Scientist: The target is Coenzyme PQQ synthesis protein D from Clostridium: MLGYNTKVCQSKQIDTADLNGDKVMMNLDKGKYFALNSVGSHIWDMMIEEIYVKDLIKILLKEYNVNKKTCESNVLNYLGVLENEELITIK

The starting minibinder is: MNIFIYIMDRSYLSKKTLRKKFKRMIKAIELLLYDGFTDIQEAVDYVFYVDPPDDGDKEDEYKEIVYEFVKNFFLVRQ

This is the structural model for those sequences.
């Protein structure tokens, strides 16, 4: 279950293009394309190597003017979408 | 902090067609980023020219898919 102590990482079989820092991706198995905005793309890049959700949030709180509760909610919701679309793996 | 993900479902296409069209769409967007465009319709027309409908695409549905993708990619990132 996706939570603070979960490790997250990009799935290995996702085709990704970098368009001036913004990501566009394809999940061939699901037959879907994805476009991320700048913040979504930044978070995507943080998951190239396995990372704890809590550590990812800690970094974002230093980078953005956002309170902890809002950051946690937004990140967990986003990661939930990525997991549902098989764009990331969890451990 | 605003996180956005746009999802385009093209599961009606074969895997070969999906790969081919992904590469073409990426190429079209790269050129638009380099050359620029005056309005969203110009960008859509360019993508449609570079990556026209394939055998699996219905022309009207394909035009809508291209329009939504270009709109979401260029307008959302602005």
């Amino acid at each position: 279950m996706l939570g603070y102590n979960t490790k997250v990482c990009q799935s290995k079989q996702i085709d990704t293009a970098d368009l001036n820092g913004d990501k566009v991706m394809m999940n061939l198995d699901k037959g879907k394309y994805f476009a991320l905005n700048s913040v979504g793309s930044h978070i995507w890049d943080m998951m190239i190597e396995e990372i704890y959700v809590k550590d990812l949030i800690k970094i974002l709180l230093k980078e953005y003017n956002v309170n902890k509760k809002t950051c946690e909610s937004n990140v967990l919701n986003y990661l939930g979408v990525l997991e549902n679309e098989e764009l990331i793996t969890i451990k | 902090m605003n996180i956005f993900i746009y999802i385009m479902d093209r599961s009606y296409l074969s895997k070969k067609t999906l790969r081919k069209k992904f590469k073409r769409m990426i190429k079209a967007i790269e050129l638009l980023l380099y050359d620029g465009f005056t309005d969203i319709q110009e960008a859509v027309d360019y993508v449609f020219y570079v990556d026209p409908p394939d055998d699996g695409d219905k022309e009207d549905e394909y035009k809508e898919i291209v329009y939504e993708f270009v709109k979401n990619f260029f307008l959302v990132r602005q």

All structures here are computed, so every effect on binding is a prediction rather than a measurement.

Is the binder mutation M8Y predicted to strengthen or weaken binding?

Colleague: Neither; predicted binding stays about the same. Like methionine, tyrosine at this strand position pairs its backbone with target Y33 and rests against that residue. The starting design remains the incumbent.

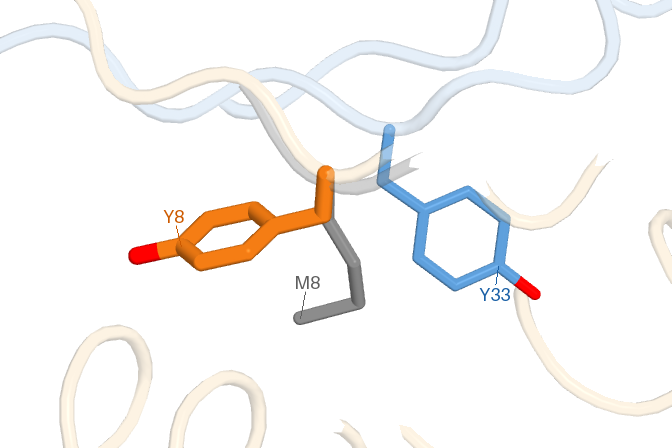
M8Y beside target Y33, with the old side chain gray, the new one orange and target residues blue. In every panel, a dashed line is a polar contact in that particular model; a bond that most other predictions lack is treated as absent in the text.

Scientist: How would you describe the impact of F4T on binding?

Colleague: Positive, most likely. This loop residue keeps its backbone hydrogen bonds to target N37, and threonine's hydroxyl adds one that phenylalanine cannot make. That may help here, as may new packing of binder Y6 and I65 against target A35. F4T becomes the incumbent.

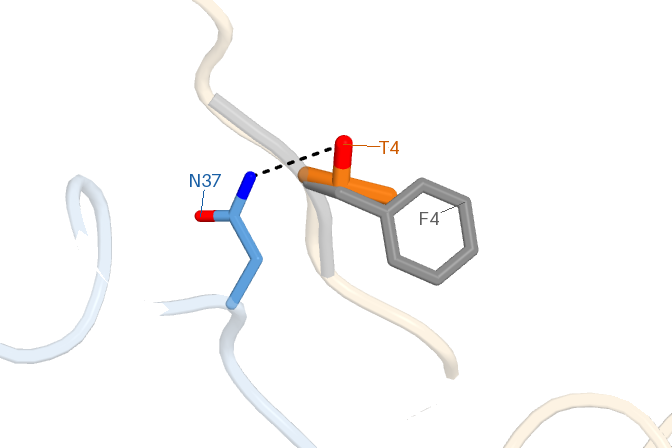
F4T beside target N37.

Scientist: Explain whether M8R gains or loses affinity compared with the incumbent.

Colleague: It loses a great deal of predicted affinity. Position 8 keeps its contacts with target Y33, although binder R10 loses a hydrogen bond to that residue. Perhaps a positive charge is poorly accommodated here.

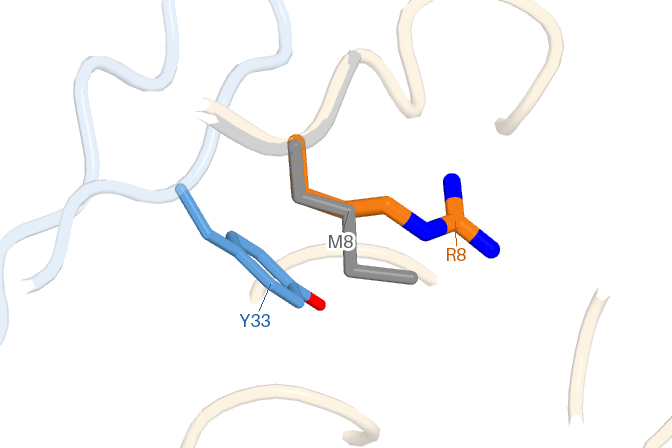
M8R beside target Y33.

Scientist: Is I3F/Y6P/F22V expected to keep, gain or lose binding?

Colleague: It is expected to lose binding heavily, and cannot be placed reliably on the target. In the incumbent, I3 nestles among target V39, I43 and Y78, Y6 pairs with target A35, and F22 covers target V24, M26 and Y33. Crowding, proline's missing backbone NH or valine's smaller surface could each be responsible.

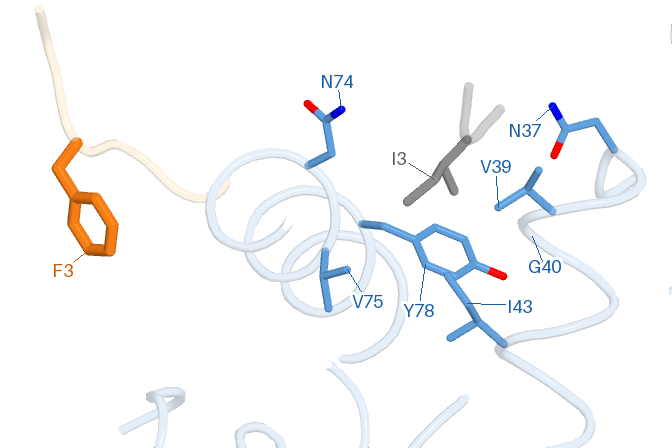
I3F laid onto the incumbent's pose, near target V39, I43, N74 and Y78.

Scientist: Does I7V/I29V/L33Q strengthen or weaken binding?

Colleague: It is predicted to weaken it. The shorter binder V7 retains target F34 but no longer reaches E85. On the binder's first helix, V29 still meets target L19, while Q33 gives up a marginal contact with target N20. Reduced hydrophobic surface may matter, but no single mutation can be blamed.

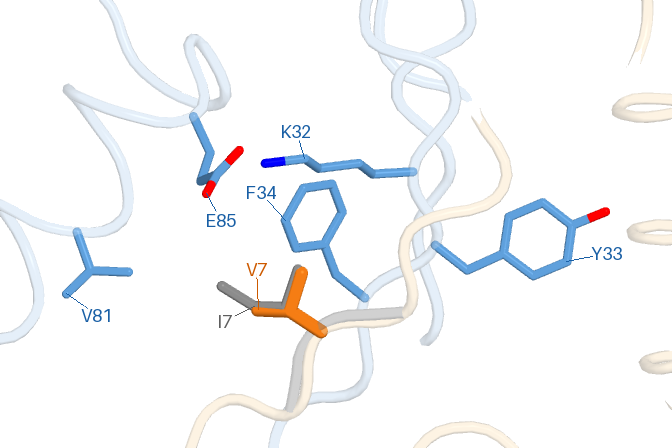
I7V near target F34, V81 and E85.

Scientist: What impact does M8I have on binding?

Colleague: Negative, most likely. Its contacts with target Y33 persist, but binder R10 again loses its hydrogen bond there. Since methionine and tyrosine do better than isoleucine and arginine, position 8 may prefer an uncharged side chain without branching next to the backbone.

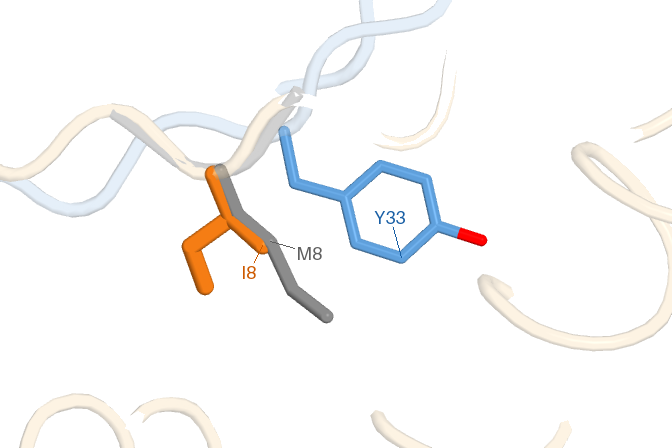
M8I beside target Y33.

Scientist: Does E30V gain or lose affinity against the incumbent?

Colleague: Predicted affinity falls sharply. Either side chain touches target L19 from the first helix, but the binder shifts, and its I5 loses target F34 and Y78. Glutamate may help maintain the docking geometry, although its local contact doesn't explain how.

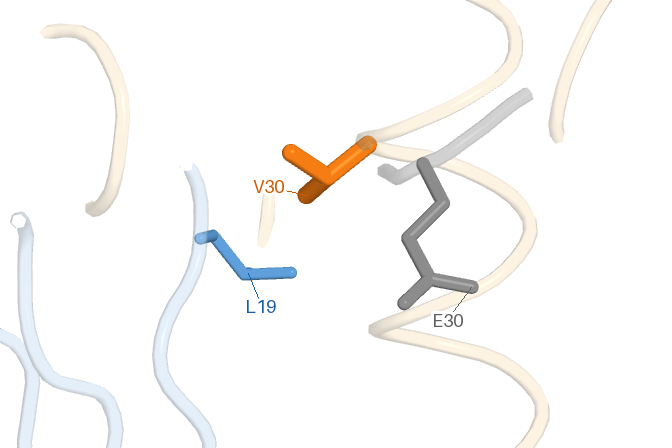
E30V beside target L19.

Scientist: Should I expect I5V/Y6I/D9I to keep, gain or lose binding?

Colleague: It is likely to lose binding. Binder I5 spans target F34, L36, Y78 and V81, whereas valine reaches only L36 and Y78. Binder I6 keeps the backbone pairing with target A35 but loses the packing, and binder I9 still touches target K32. Thinner packing along the strand is a plausible cause.

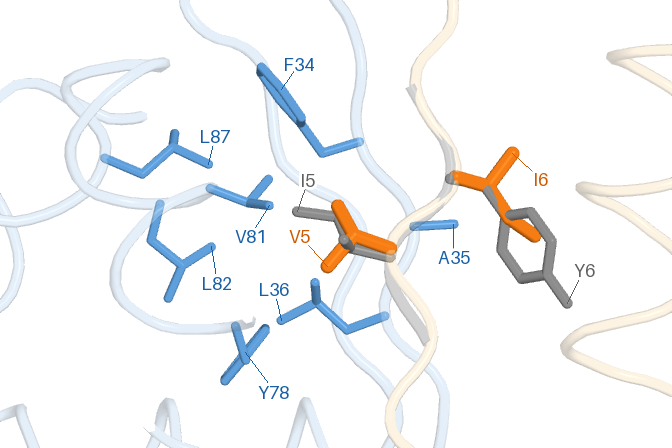
I5V and Y6I near target F34, A35, L36, Y78 and V81.

Scientist: Is N2V/I3Q/L18F predicted to strengthen or weaken binding?

Colleague: Predicted to weaken it. Binder V2 preserves a backbone bond to target N37. Binder Q3 bonds to the backbone of target N74 but loses V75, and binder F18 adds target M26, N27 and K32. Putting a polar amide in a largely hydrophobic site may outweigh the additions, though the effects can't be separated.

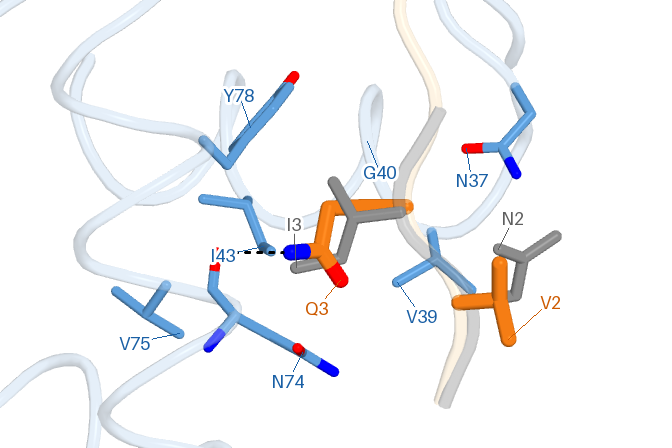
I3Q and N2V near target N37, V39, I43, N74 and Y78.

Scientist: How would you describe the impact of Y6L/K15Q/L18F on binding?

Colleague: Negative in the prediction. Binder L6 retains only its backbone pairing with target A35, and neutral Q15 cannot form lysine's salt bridge to target D29. Binder F18 again touches more of the target than leucine, but wider contact needn't mean a better fit.

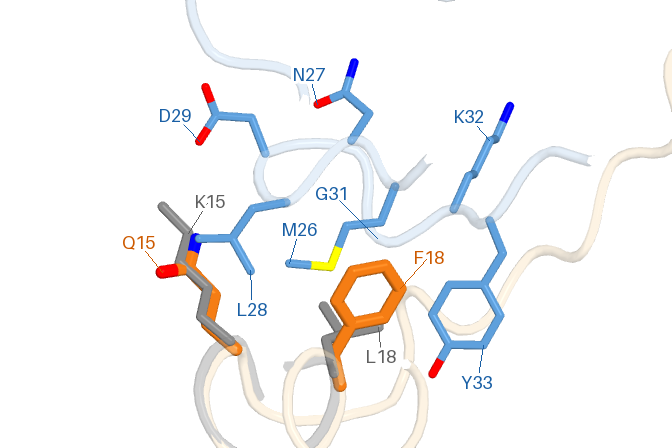
L18F and K15Q near target M26, L28, D29 and Y33.

Scientist: Explain whether T4G/R19K/E30M gains or loses affinity.

Colleague: It suffers a large predicted loss. Glycine keeps only the backbone bonds to target N37. Binder K19 trades arginine's salt bridge with target D15 for a hydrogen bond to target L28's backbone, while M30 still meets target L19. The binder shifts, as with E30V, which casts suspicion on replacing E30 without clearing the other mutations.

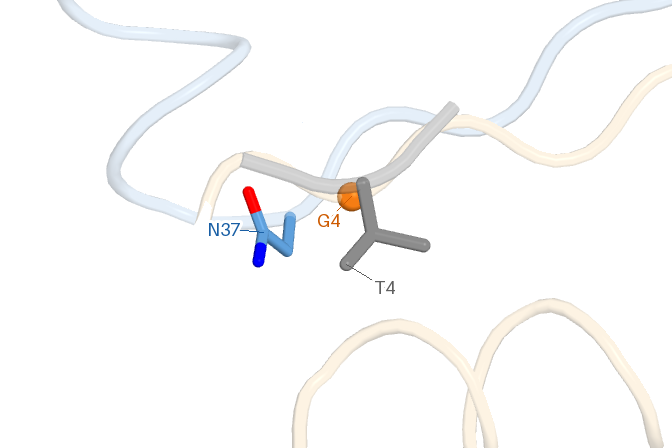
T4G beside target N37.

Scientist: Is I7F/K21M/I29S expected to keep, gain or lose binding?

Colleague: It is expected to gain substantially, and becomes the incumbent. Binder F7 keeps target F34 and drops E85, M21 only grazes target Y33 as lysine did, and S29 still touches target L19. Binder L33 now settles against target L19 and N20. Aromatic packing against target F34, or room freed by serine, might contribute, but the contacts don't readily explain so large a gain.

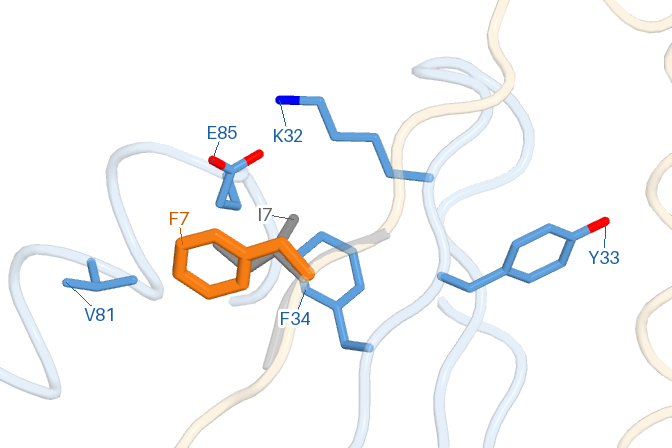
I7F near target F34, V81 and E85.

Scientist: Does M21L strengthen or weaken binding?

Colleague: Neither; predicted binding is about level, so the incumbent stays. Both side chains merely brush target Y33, suggesting that this helix position is peripheral.

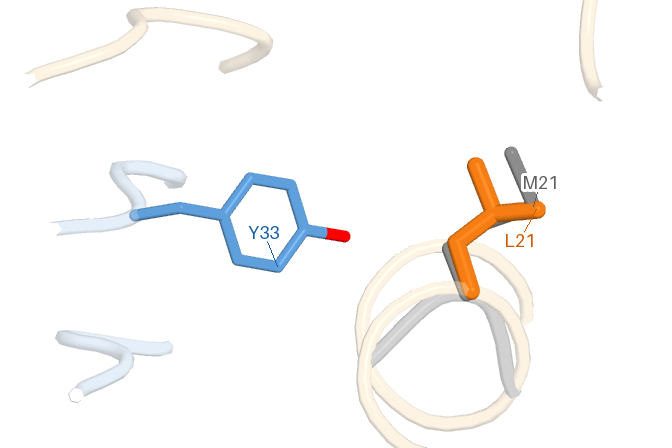
M21L beside target Y33.

Scientist: What is the impact of T4Y on binding?

Colleague: Negligible, most likely, so T4 stays. Tyrosine loses the side-chain hydrogen bond to target N37 but retains the backbone bonds and packing. That bond thus seems dispensable in this incumbent, and may not be the whole explanation for F4T.

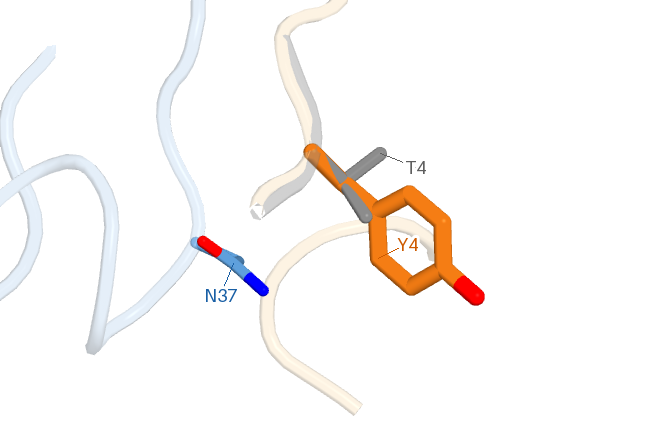
T4Y beside target N37.

Scientist: Does F7M/L33R/R77A gain or lose affinity?

Colleague: Neither; predicted affinity is conserved, and the incumbent stands. Binder M7 keeps target F34 and adds K32 and E85. On the third helix, A77 loses arginine's salt bridge to target D22, while binder R33 forms one in place of leucine's packing. One bridge may compensate for the other.

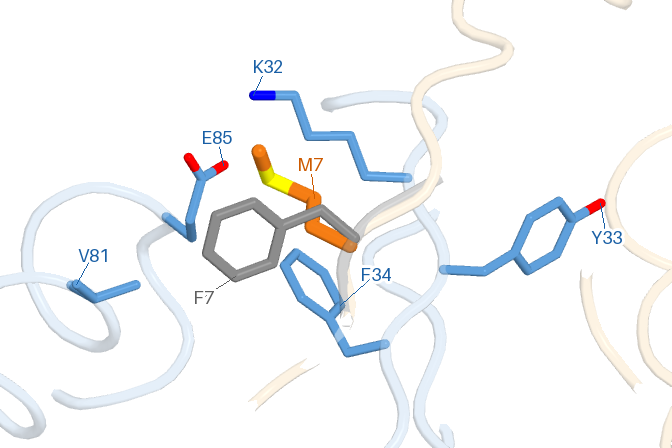
F7M near target K32, F34 and E85.

Scientist: Should R10N keep, gain or lose binding?

Colleague: It is likely to keep it, without displacing the incumbent. Either loop residue leans on target Y33 and bonds to target G31 through the backbone, so the charge appears unnecessary.

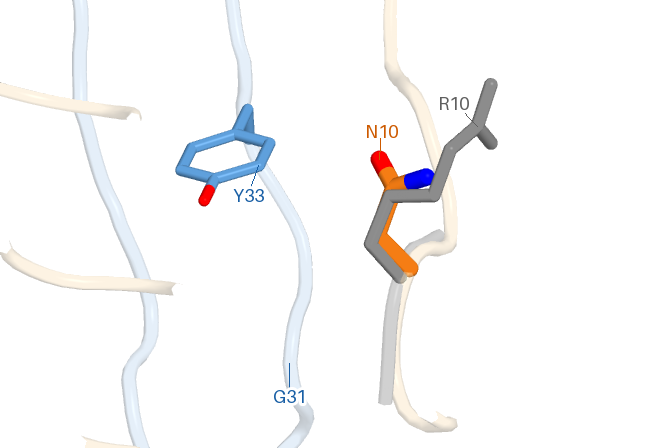
R10N beside target G31 and Y33.

Scientist: Is the M1L/T4K/I5L mutant predicted to strengthen or weaken binding?

Colleague: Neither; predicted binding barely changes, and the incumbent holds. Binder L1 stays against target Y64 and V66, swapping packing on C71 for N74. Binder K4 loses only the side-chain bond to target N37. Binder L5 keeps target L36 and Y78 but loses F34 and V81, just as valine did, so that loss alone may not explain the result for I5V/Y6I/D9I.

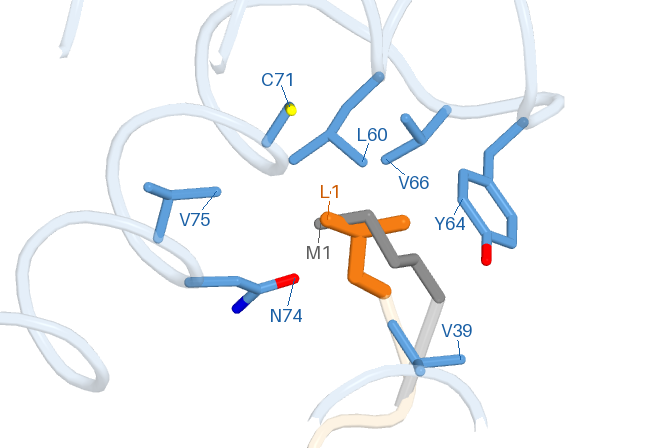
M1L near target Y64, V66, C71 and N74.

Scientist: Which design ranks best overall?

Colleague: The one carrying F4T/I7F/K21M/I29S, which has a confidently modelled interface and is predicted to bind far better than the start: MNITIYFMDRSYLSKKTLRKMFKRMIKASELLLYDGFTDIQEAVDYVFYVDPPDDGDKEDEYKEIVYEFVKNFFLVRQ

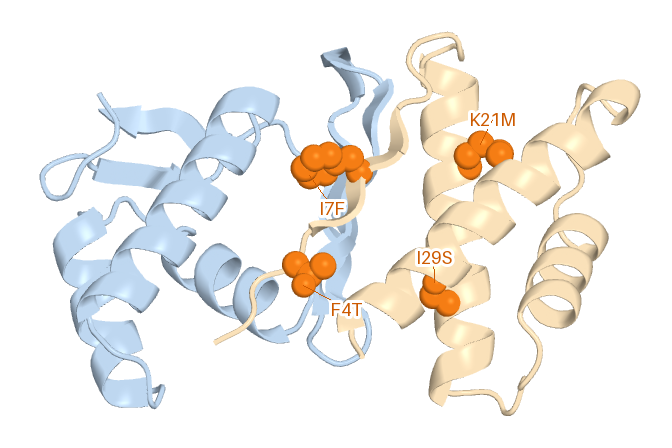
The final complex, with the target pale blue, the binder pale orange and side chains that differ from the start as orange spheres.

Scientist: What does this target want from a binder?

Colleague: The predictions favor an extended segment whose backbone, at binder positions 4, 6, 8 and 10, pairs with target N37, A35, Y33 and G31. Hydrophobic side chains at binder positions 1, 3, 5 and 7 cover the target around Y64, V39, Y78 and F34. Position 4 does well with threonine and tolerates tyrosine, while position 8 suits methionine or tyrosine.

On the binder's helices, they favor hydrophobic L18 and F22 against target Y33, E30 beside target L19, and positive charges facing target D29 and D22. Binder positions 10 and 21 allow some variation.

The clearest things to avoid in the binder are arginine or isoleucine at 8 and valine at 30. Proline in the strand, a polar residue at 3, and replacing Y6 or K15 also look unfavorable, though that evidence comes only from combined mutations.